# Substitutions in an antibody Fv against toluene monooxygenase

The starting design was an antibody Fv that could not be placed with confidence anywhere on its target, a toluene monooxygenase sequence from Pseudomonadota. All structures and outcomes here came from computation, with no assay behind them.

Target: MALFPIIGRFEGDFVPHLCPVDTDDTMPVIAEKVAVHSVARRVPPNPDAQGYEVLVDGEVIAEDRTLGELNLAPLYWVDVRWKRA

Starting Fv: VH: DVQLQESGPSLVKPSQTLSLTCSVTGDSGTSKHWSWIRKFPGNRLEYMGYVNYRGNSYYNPSLKSRISITRDTSKNQYYLDLNSVTTEDTATYYCANRLLSYWGQGTLVTVSA VL: DIVLTQSPATLSVTPGNSVSLSCRASQSVTYLLHWYQQKSHESPRLLIKYTRTRMSGIPSRFRGRGRGTRFRLSINSVETEDFGMYFCQQYYSKPYTFGGGTKLEIK

Modelled complex:
Amino acid sequence: MALFPIIGRFEGDFVPHLCPVDTDDTMPVIAEKVAVHSVARRVPPNPDAQGYEVLVDGEVIAEDRTLGELNLAPLYWVDVRWKRA
Amino acid sequence: DVQLQESGPSLVKPSQTLSLTCSVTGDSGTSKHWSWIRKFPGNRLEYMGYVNYRGNSYYNPSLKSRISITRDTSKNQYYLDLNSVTTEDTATYYCANRLLSYWGQGTLVTVSA
Amino acid sequence: DIVLTQSPATLSVTPGNSVSLSCRASQSVTYLLHWYQQKSHESPRLLIKYTRTRMSGIPSRFRGRGRGTRFRLSINSVETEDFGMYFCQQYYSKPYTFGGGTKLEIK
Repeated sequence: MALFPIIGRFEGDFVPHLCPVDTDDTMPVIAEKVAVHSVARRVPPNPDAQGYEVLVDGEVIAEDRTLGELNLAPLYWVDVRWKRA
Repeated sequence: DVQLQESGPSLVKPSQTLSLTCSVTGDSGTSKHWSWIRKFPGNRLEYMGYVNYRGNSYYNPSLKSRISITRDTSKNQYYLDLNSVTTEDTATYYCANRLLSYWGQGTLVTVSA
Repeated sequence: DIVLTQSPATLSVTPGNSVSLSCRASQSVTYLLHWYQQKSHESPRLLIKYTRTRMSGIPSRFRGRGRGTRFRLSINSVETEDFGMYFCQQYYSKPYTFGGGTKLEIK
């Protein structure tokens, strides 16, 4: 619904990025908007991965949740990594 | 589990407003994101839009300002209004959840003079 | 809008044989591609979300793969219950769009 800024960092990249996202974006969409700044640049592609995980304050956020549901402050740190197991 | 059911008229005249209701029963939980999709003759599916958990709506630009999706959370009902219909709006209309993993049964709406 | 092109439009198969259905996107949808089955007089049923994750109750003979613009749905050893329409759908960019479908029918 609305544009919202986050600070995204992909696991393995030490450069965080300002990522404009949508408050109605689900976690996989958030993850891709972060990943495009890192994967195939400082982070090698992983063709065997089954997607991404999004973490806020160290906790994995369920895939079907939207950014707006998290009630984050603007520019909040969001970590992204290759989905495990 | 969640069950969805569409209701409304099966026949609407051109230039009128098509109005449908989606009634949600079962474990609707705390998530209130519900979508409308339609299937045209010839098996073409179109994502029409949604209303989110805060009551804000998204509409497919192809429907421009003709569409309105609203809700009444006290009744657990979600509404589709499509204004100024033409015969090209004849389709089966479905409501569904965010991931489109639960679909209603669908209701055929025919637009004909 | 992201256009999803499914091929073939119709696929005739003898039960027991394996098939592969194609979905091509006009631009990258990453892995945010879902597959639906719709049988006559039924609502669409989500089979596979996020390219390769089978929904609960979906037999292992259904497998998805792909990334970016090219996706496939494989059905190993097709059973009579598998005949019907199959749609791909992207959930990457609004407006979300569907492919035109592949009809799987008995040969």

Numbering runs sequentially along each chain. Each candidate was built from and compared with the reference, the best design up to that point.

## Light-chain Tyr31Ile and Lys94His

With Tyr31Ile in CDR-L1 and Lys94His in CDR-L3, computed binding went down. The pair removed an aromatic ring and most of a positive charge, but neither design had a reliable pose, so contacts could not explain the drop.

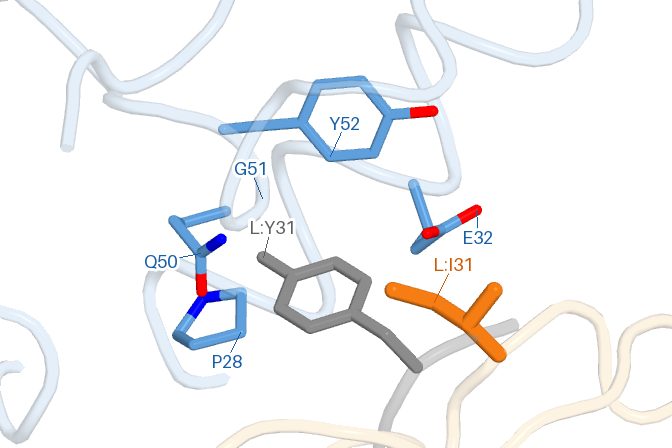
Light-chain Tyr31Ile, with the old side chain gray, the new one orange, and target residues including Gly51 and Tyr52 blue. Only one of the repeated predictions is pictured each time, with dashes for its possible hydrogen bonds; the text follows the consensus of the predictions, so the two can differ.

## Heavy-chain Tyr53Thr and Arg54Asp

This CDR-H2 pair underperformed in silico. It shortened one side chain and reversed its neighbor's charge, but the placement remained too uncertain to interpret. The starting design stayed the reference.

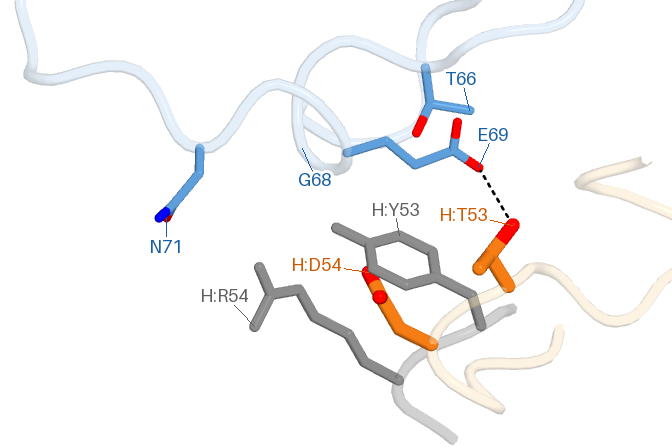
Heavy-chain Tyr53Thr and Arg54Asp near target Gly68, Glu69 and Asn71.

## Light-chain Thr30Ser

Thr30Ser in CDR-L1 raised computed binding and was carried forward. A credible pose emerged, with Ser30 hydrogen bonding to and resting against Glu32 on a target helix. Serine keeps threonine's hydroxyl without its methyl, which may have allowed a closer fit.

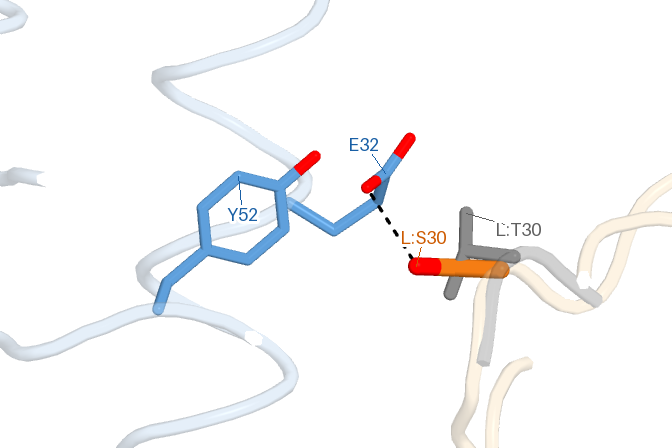
Light-chain Thr30Ser with target Glu32 and Tyr52.

## Heavy-chain Ser57Ala and Arg98Tyr

Ser57Ala in CDR-H2 and Arg98Tyr in CDR-H3 outperformed the reference in silico, and both were kept.

Arg98 had touched target Thr66, hydrogen bonded to the Asp64 backbone and formed a salt bridge with Glu69. Tyr98 instead bonded to the target's Asp24 backbone and lay against Asp24, Thr26 and Thr66. Position 57 went from no consistent contact to grazing target Met1. Heavy-chain His33 also reached Thr66, while heavy-chain Arg54 lost its hydrogen bond to target Asn71. The ring's broader contact plausibly outweighed the lost salt bridge, though neither substitution was tested alone.

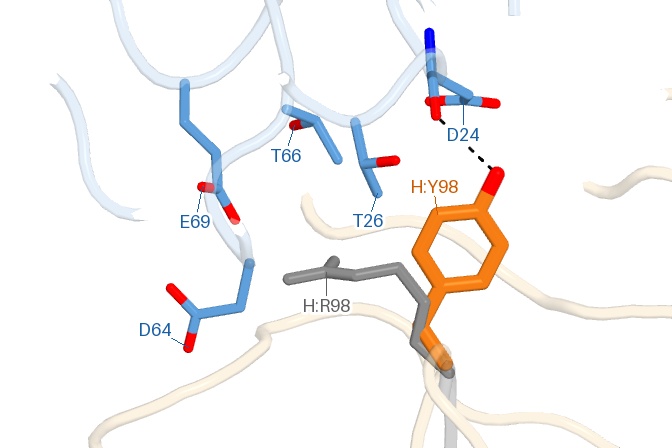
Heavy-chain Arg98Tyr with target Asp24, Thr26, Asp64, Thr66 and Glu69.

## Light-chain Tyr50Arg

Computed binding fell with Tyr50Arg in CDR-L2. The tyrosine had packed against target Pro28 and Glu63. Arginine kept the Pro28 contact and formed a salt bridge with Glu63, but it also came close to target Lys83, and heavy-chain Asn52 stopped packing against target Asp24. Repulsion from the lysine and loss of the ring may have cost more than the bridge returned.

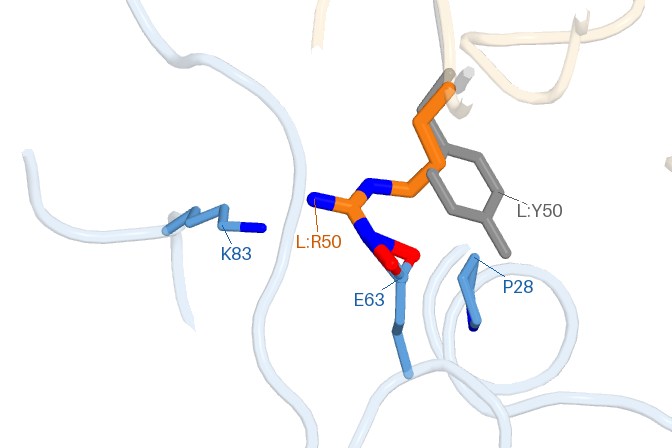
Light-chain Tyr50Arg with target Pro28, Glu63 and Lys83.

## Heavy-chain Asn52Phe and Tyr53Ser

Together, Asn52Phe and Tyr53Ser in CDR-H2 underperformed in silico. Phe52 touched target Asp24 and Thr66 but could not reproduce asparagine's hydrogen bond to Asp24. Tyr53 had covered target Gly68 and Glu69 and bonded to the Gly68 backbone, whereas Ser53 made no lasting contact. Heavy-chain His33 and Tyr98 also lost Thr66. Either substitution could have been responsible.

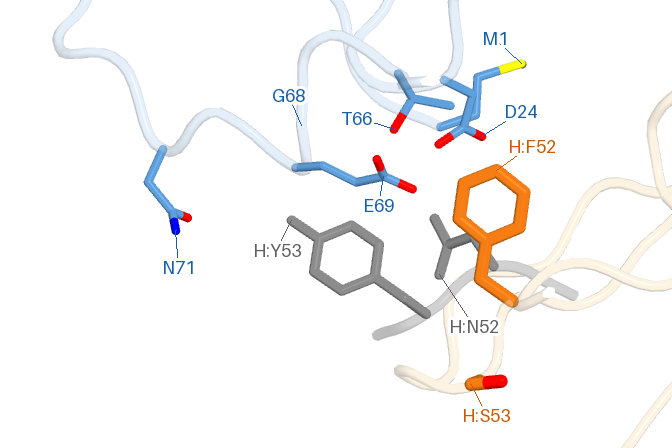
Heavy-chain Asn52Phe and Tyr53Ser with target Asp24, Thr66, Gly68 and Glu69.

## Light-chain Tyr92Leu

Computed binding went up with Tyr92Leu in CDR-L3, making this candidate the reference. Both side chains packed against target Glu32, and heavy-chain Lys32 gained a contact with target Glu69. Leucine may have fitted the glutamate's carbon stem better, but the contacts changed too little to settle the reason.

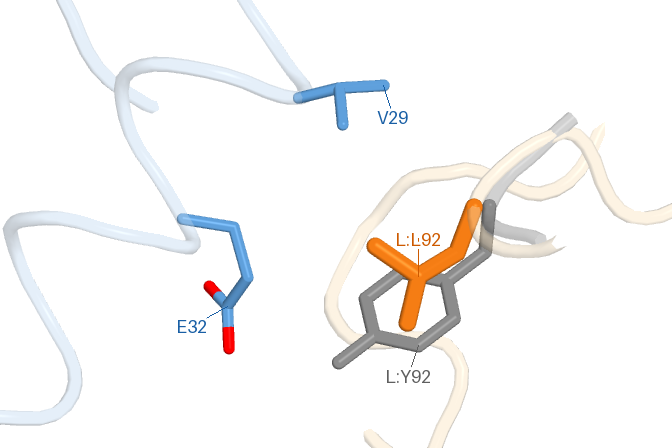
Light-chain Tyr92Leu with target Val29 and Glu32.

## Light-chain Leu32Asp

Leu32Asp in CDR-L1 lowered computed binding. Leucine had sat against Pro28 and Val29, a nonpolar patch on the target helix. The Fv now adopted another pose, with the aspartate forming a salt bridge to target Lys33. A carboxylate was probably a poor match for the original greasy patch.

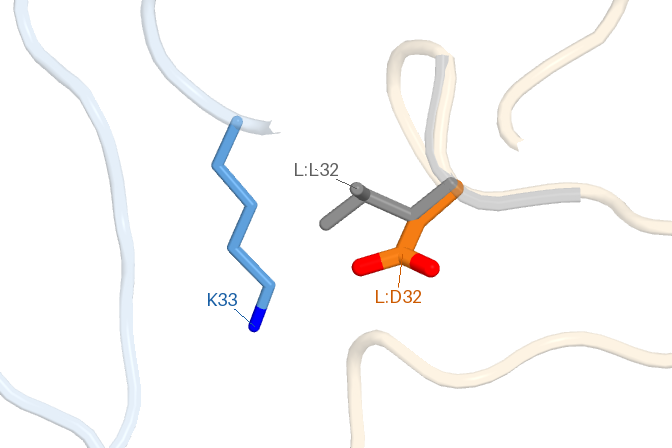
Light-chain Leu32Asp with target Lys33, the old binder superimposed on the new pose.

## Heavy-chain Arg54Ile

Arg54Ile in CDR-H2 left computed binding about level and was not kept. Arginine had only brushed target Asn71, and isoleucine had no regular partner, suggesting a peripheral position. Elsewhere, light-chain Arg67 gained a salt bridge with target Glu32, and heavy-chain Lys32 lost touch with target Glu69.

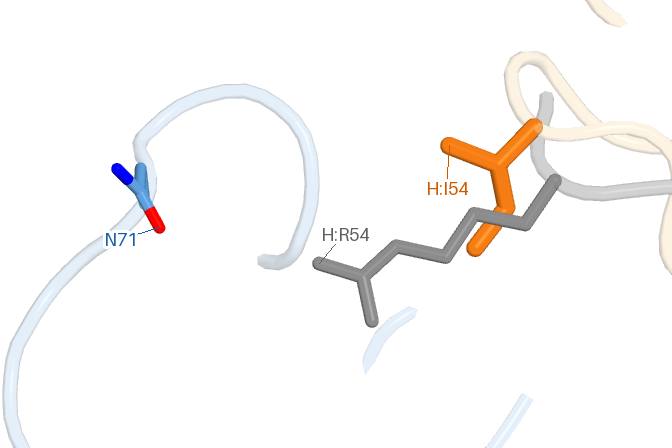
Heavy-chain Arg54Ile near target Asn71.

## Heavy-chain Tyr50Lys and Ala57Phe

The CDR-H2 substitutions Tyr50Lys and Ala57Phe sent computed binding sharply down. Tyr50 had both packed against and hydrogen bonded to target Asp24. Lys50 replaced this with a salt bridge, and light-chain Lys94 formed another to the same aspartate. Meanwhile, heavy-chain Asn52 lost its hold on Asp24, and heavy-chain Lys32 left target Glu69.

Position 57 only skimmed target Met1 in either form. Disruption around Asp24 was therefore the likelier cause, although the phenylalanine could not be excluded.

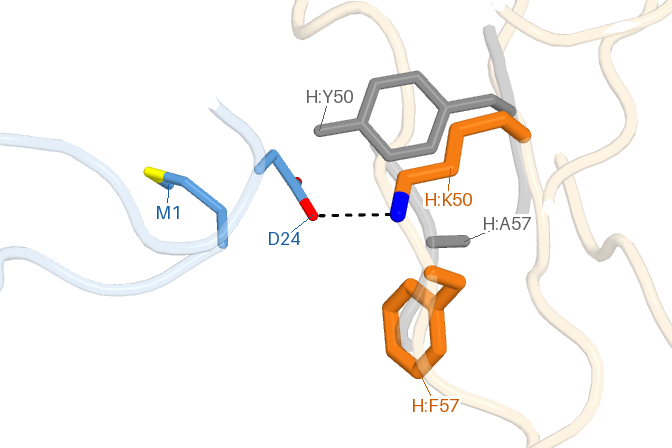
Heavy-chain Tyr50Lys and Ala57Phe with target Met1 and Asp24.

## Heavy-chain His33Leu and light-chain Tyr91Ser

His33Leu in CDR-H1 with Tyr91Ser in CDR-L3 outperformed in silico, and both entered the reference. His33 had touched target Thr66, while Leu33 lay against Asp24. Tyr91 had rested on target Thr26, while Ser91 just reached Val29. Heavy-chain Lys32 and Asn52 gave up their packing against target Glu69 and Asp24, respectively. Smaller side chains may have eased crowding, but the contacts did not clearly explain the gain or assign it to either substitution.

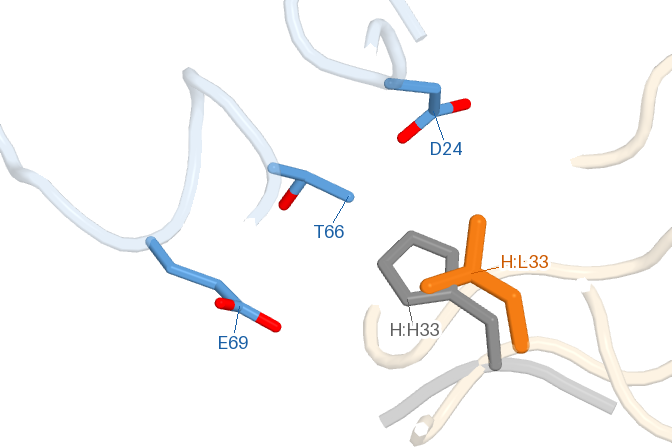
Heavy-chain His33Leu with target Asp24, Thr66 and Glu69.

## Heavy-chain Gly29Val

Computed binding hardly moved with Gly29Val in CDR-H1, so the reference stood. Neither residue engaged the target consistently, and a new contact between heavy-chain Tyr53 and target Gly68 brought no clear benefit.

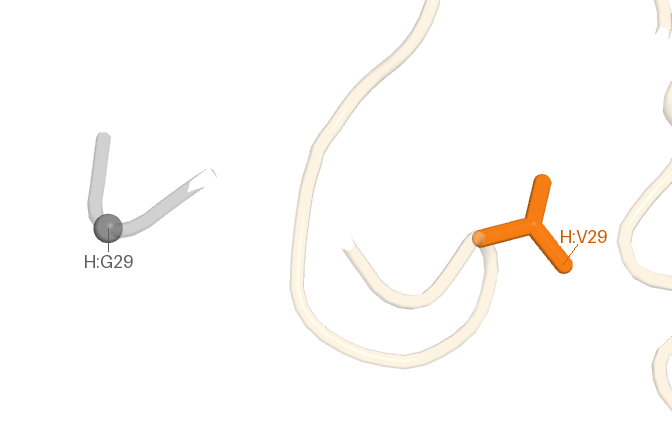
Heavy-chain Gly29Val, the old binder superimposed on the new pose, with no target residue near enough to draw.

## Heavy-chain Tyr50Leu and light-chain Lys94Ser

Combining Tyr50Leu in CDR-H2 with Lys94Ser in CDR-L3 underperformed badly in silico, and the Fv could no longer be placed reliably. In the reference, Tyr50 had hydrogen bonded to and packed against target Asp24, and Lys94 had formed a salt bridge with Asp22 on a target strand. Leucine has no hydroxyl and serine no charge, so the pair probably released both aspartates at once.

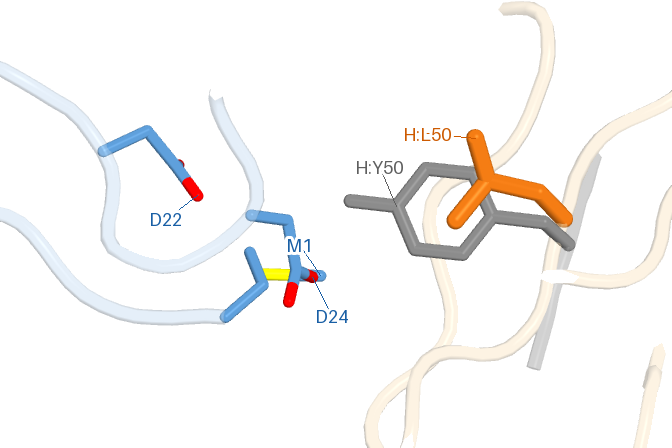
Heavy-chain Tyr50Leu with target Met1, Asp22 and Asp24, the variant superimposed on the earlier design's pose.

## Light-chain Ser30Trp

Ser30Trp in CDR-L1 caused a large drop in computed binding. Serine's hydrogen bond and packing with target Glu32 disappeared, and the Fv shifted to a pose with tryptophan against target Leu18 and Pro20. Since serine had also beaten threonine, the space beside Glu32 seemed to suit a very small side chain.

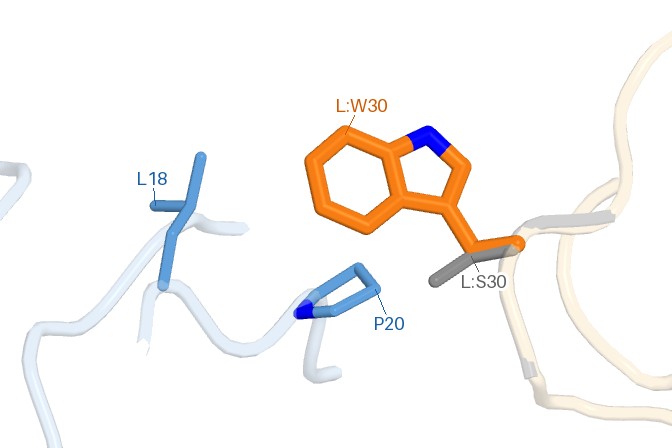
Light-chain Ser30Trp with target Leu18 and Pro20, the old binder superimposed on the new pose.

## Light-chain Leu92Asn

Computed binding went down steeply with Leu92Asn in CDR-L3. Leucine had packed against target Glu32, which asparagine scarcely reached. A new hydrogen bond from light-chain Arg52 to the target's Asp48 backbone did not compensate. With leucine ahead of both tyrosine and the similarly sized asparagine, this position appeared to favor moderate, nonpolar bulk.

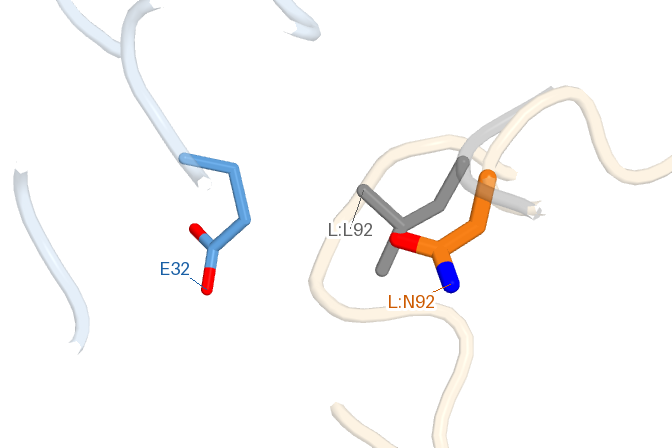
Light-chain Leu92Asn with target Glu32.

## Heavy-chain Leu99Thr and light-chain Thr51Ala

Leu99Thr in CDR-H3 with Thr51Ala in CDR-L2 performed about as well as the reference in silico and was not adopted. Leucine's packing against target Asp64 dwindled to a glancing contact, while light-chain position 51 had no steady partner either way. Heavy-chain Asn52 and Tyr53 picked up packing against target Asp24 and Gly68, possibly offsetting the loss.

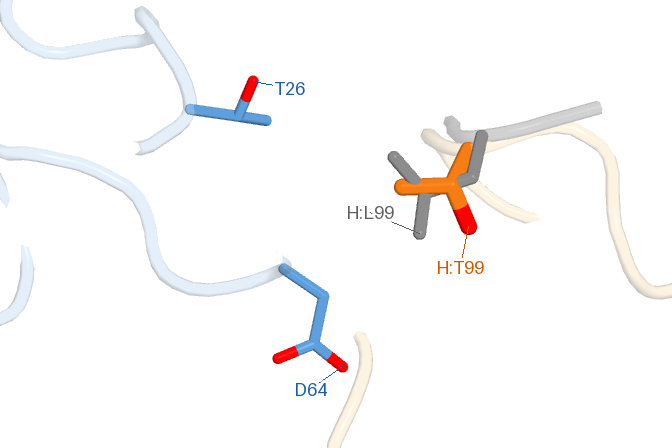
Heavy-chain Leu99Thr with target Thr26 and Asp64.

## The final design and what the target wants

The best design carried heavy-chain His33Leu, Ser57Ala and Arg98Tyr, plus light-chain Thr30Ser, Tyr91Ser and Tyr92Leu. It far outperformed the start in silico and had a confidently predicted interface.

Final Fv: VH: DVQLQESGPSLVKPSQTLSLTCSVTGDSGTSKLWSWIRKFPGNRLEYMGYVNYRGNAYYNPSLKSRISITRDTSKNQYYLDLNSVTTEDTATYYCANYLLSYWGQGTLVTVSA VL: DIVLTQSPATLSVTPGNSVSLSCRASQSVSYLLHWYQQKSHESPRLLIKYTRTRMSGIPSRFRGRGRGTRFRLSINSVETEDFGMYFCQQSLSKPYTFGGGTKLEIK

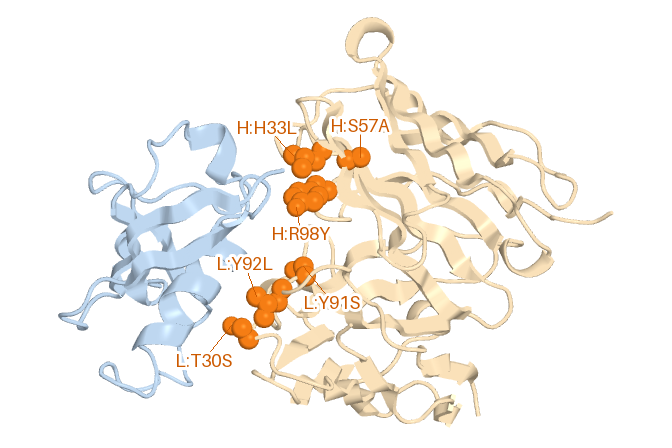
The final complex, with the target pale blue, the binder pale orange and side chains that differ from the start as orange spheres.

The predictions favored surrounding the target's Asp24 loop with neutral heavy-chain residues: Tyr50 and Asn52 for hydrogen bonds, Leu33 for packing, and Tyr98 to bond to the backbone while covering Thr26 and Thr66. Light-chain Lys94 supplied a positive charge for nearby Asp22. These preferences came from paired substitutions, so individual contributions remained uncertain.

Along the target helix, single substitutions gave clearer evidence. The light chain did best with a small serine at 30 and a nonpolar leucine at 92 beside Glu32, leucine at 32 over Pro28 and Val29, and tyrosine at 50 against Pro28 and Glu63. Light-chain Tyr31 and Arg67 also hydrogen bonded to target Tyr52, and light-chain Lys49 paired with Glu63, though none was tested alone. Heavy-chain positions 29 and 54 tolerated the substitutions tried singly.

The predictions argued against bulk at light-chain 30, a polar amide at light-chain 92, and trading well-packed side chains for charges. Although the site was rich in acidic residues, candidates that swapped packing for a salt bridge all had lower computed binding.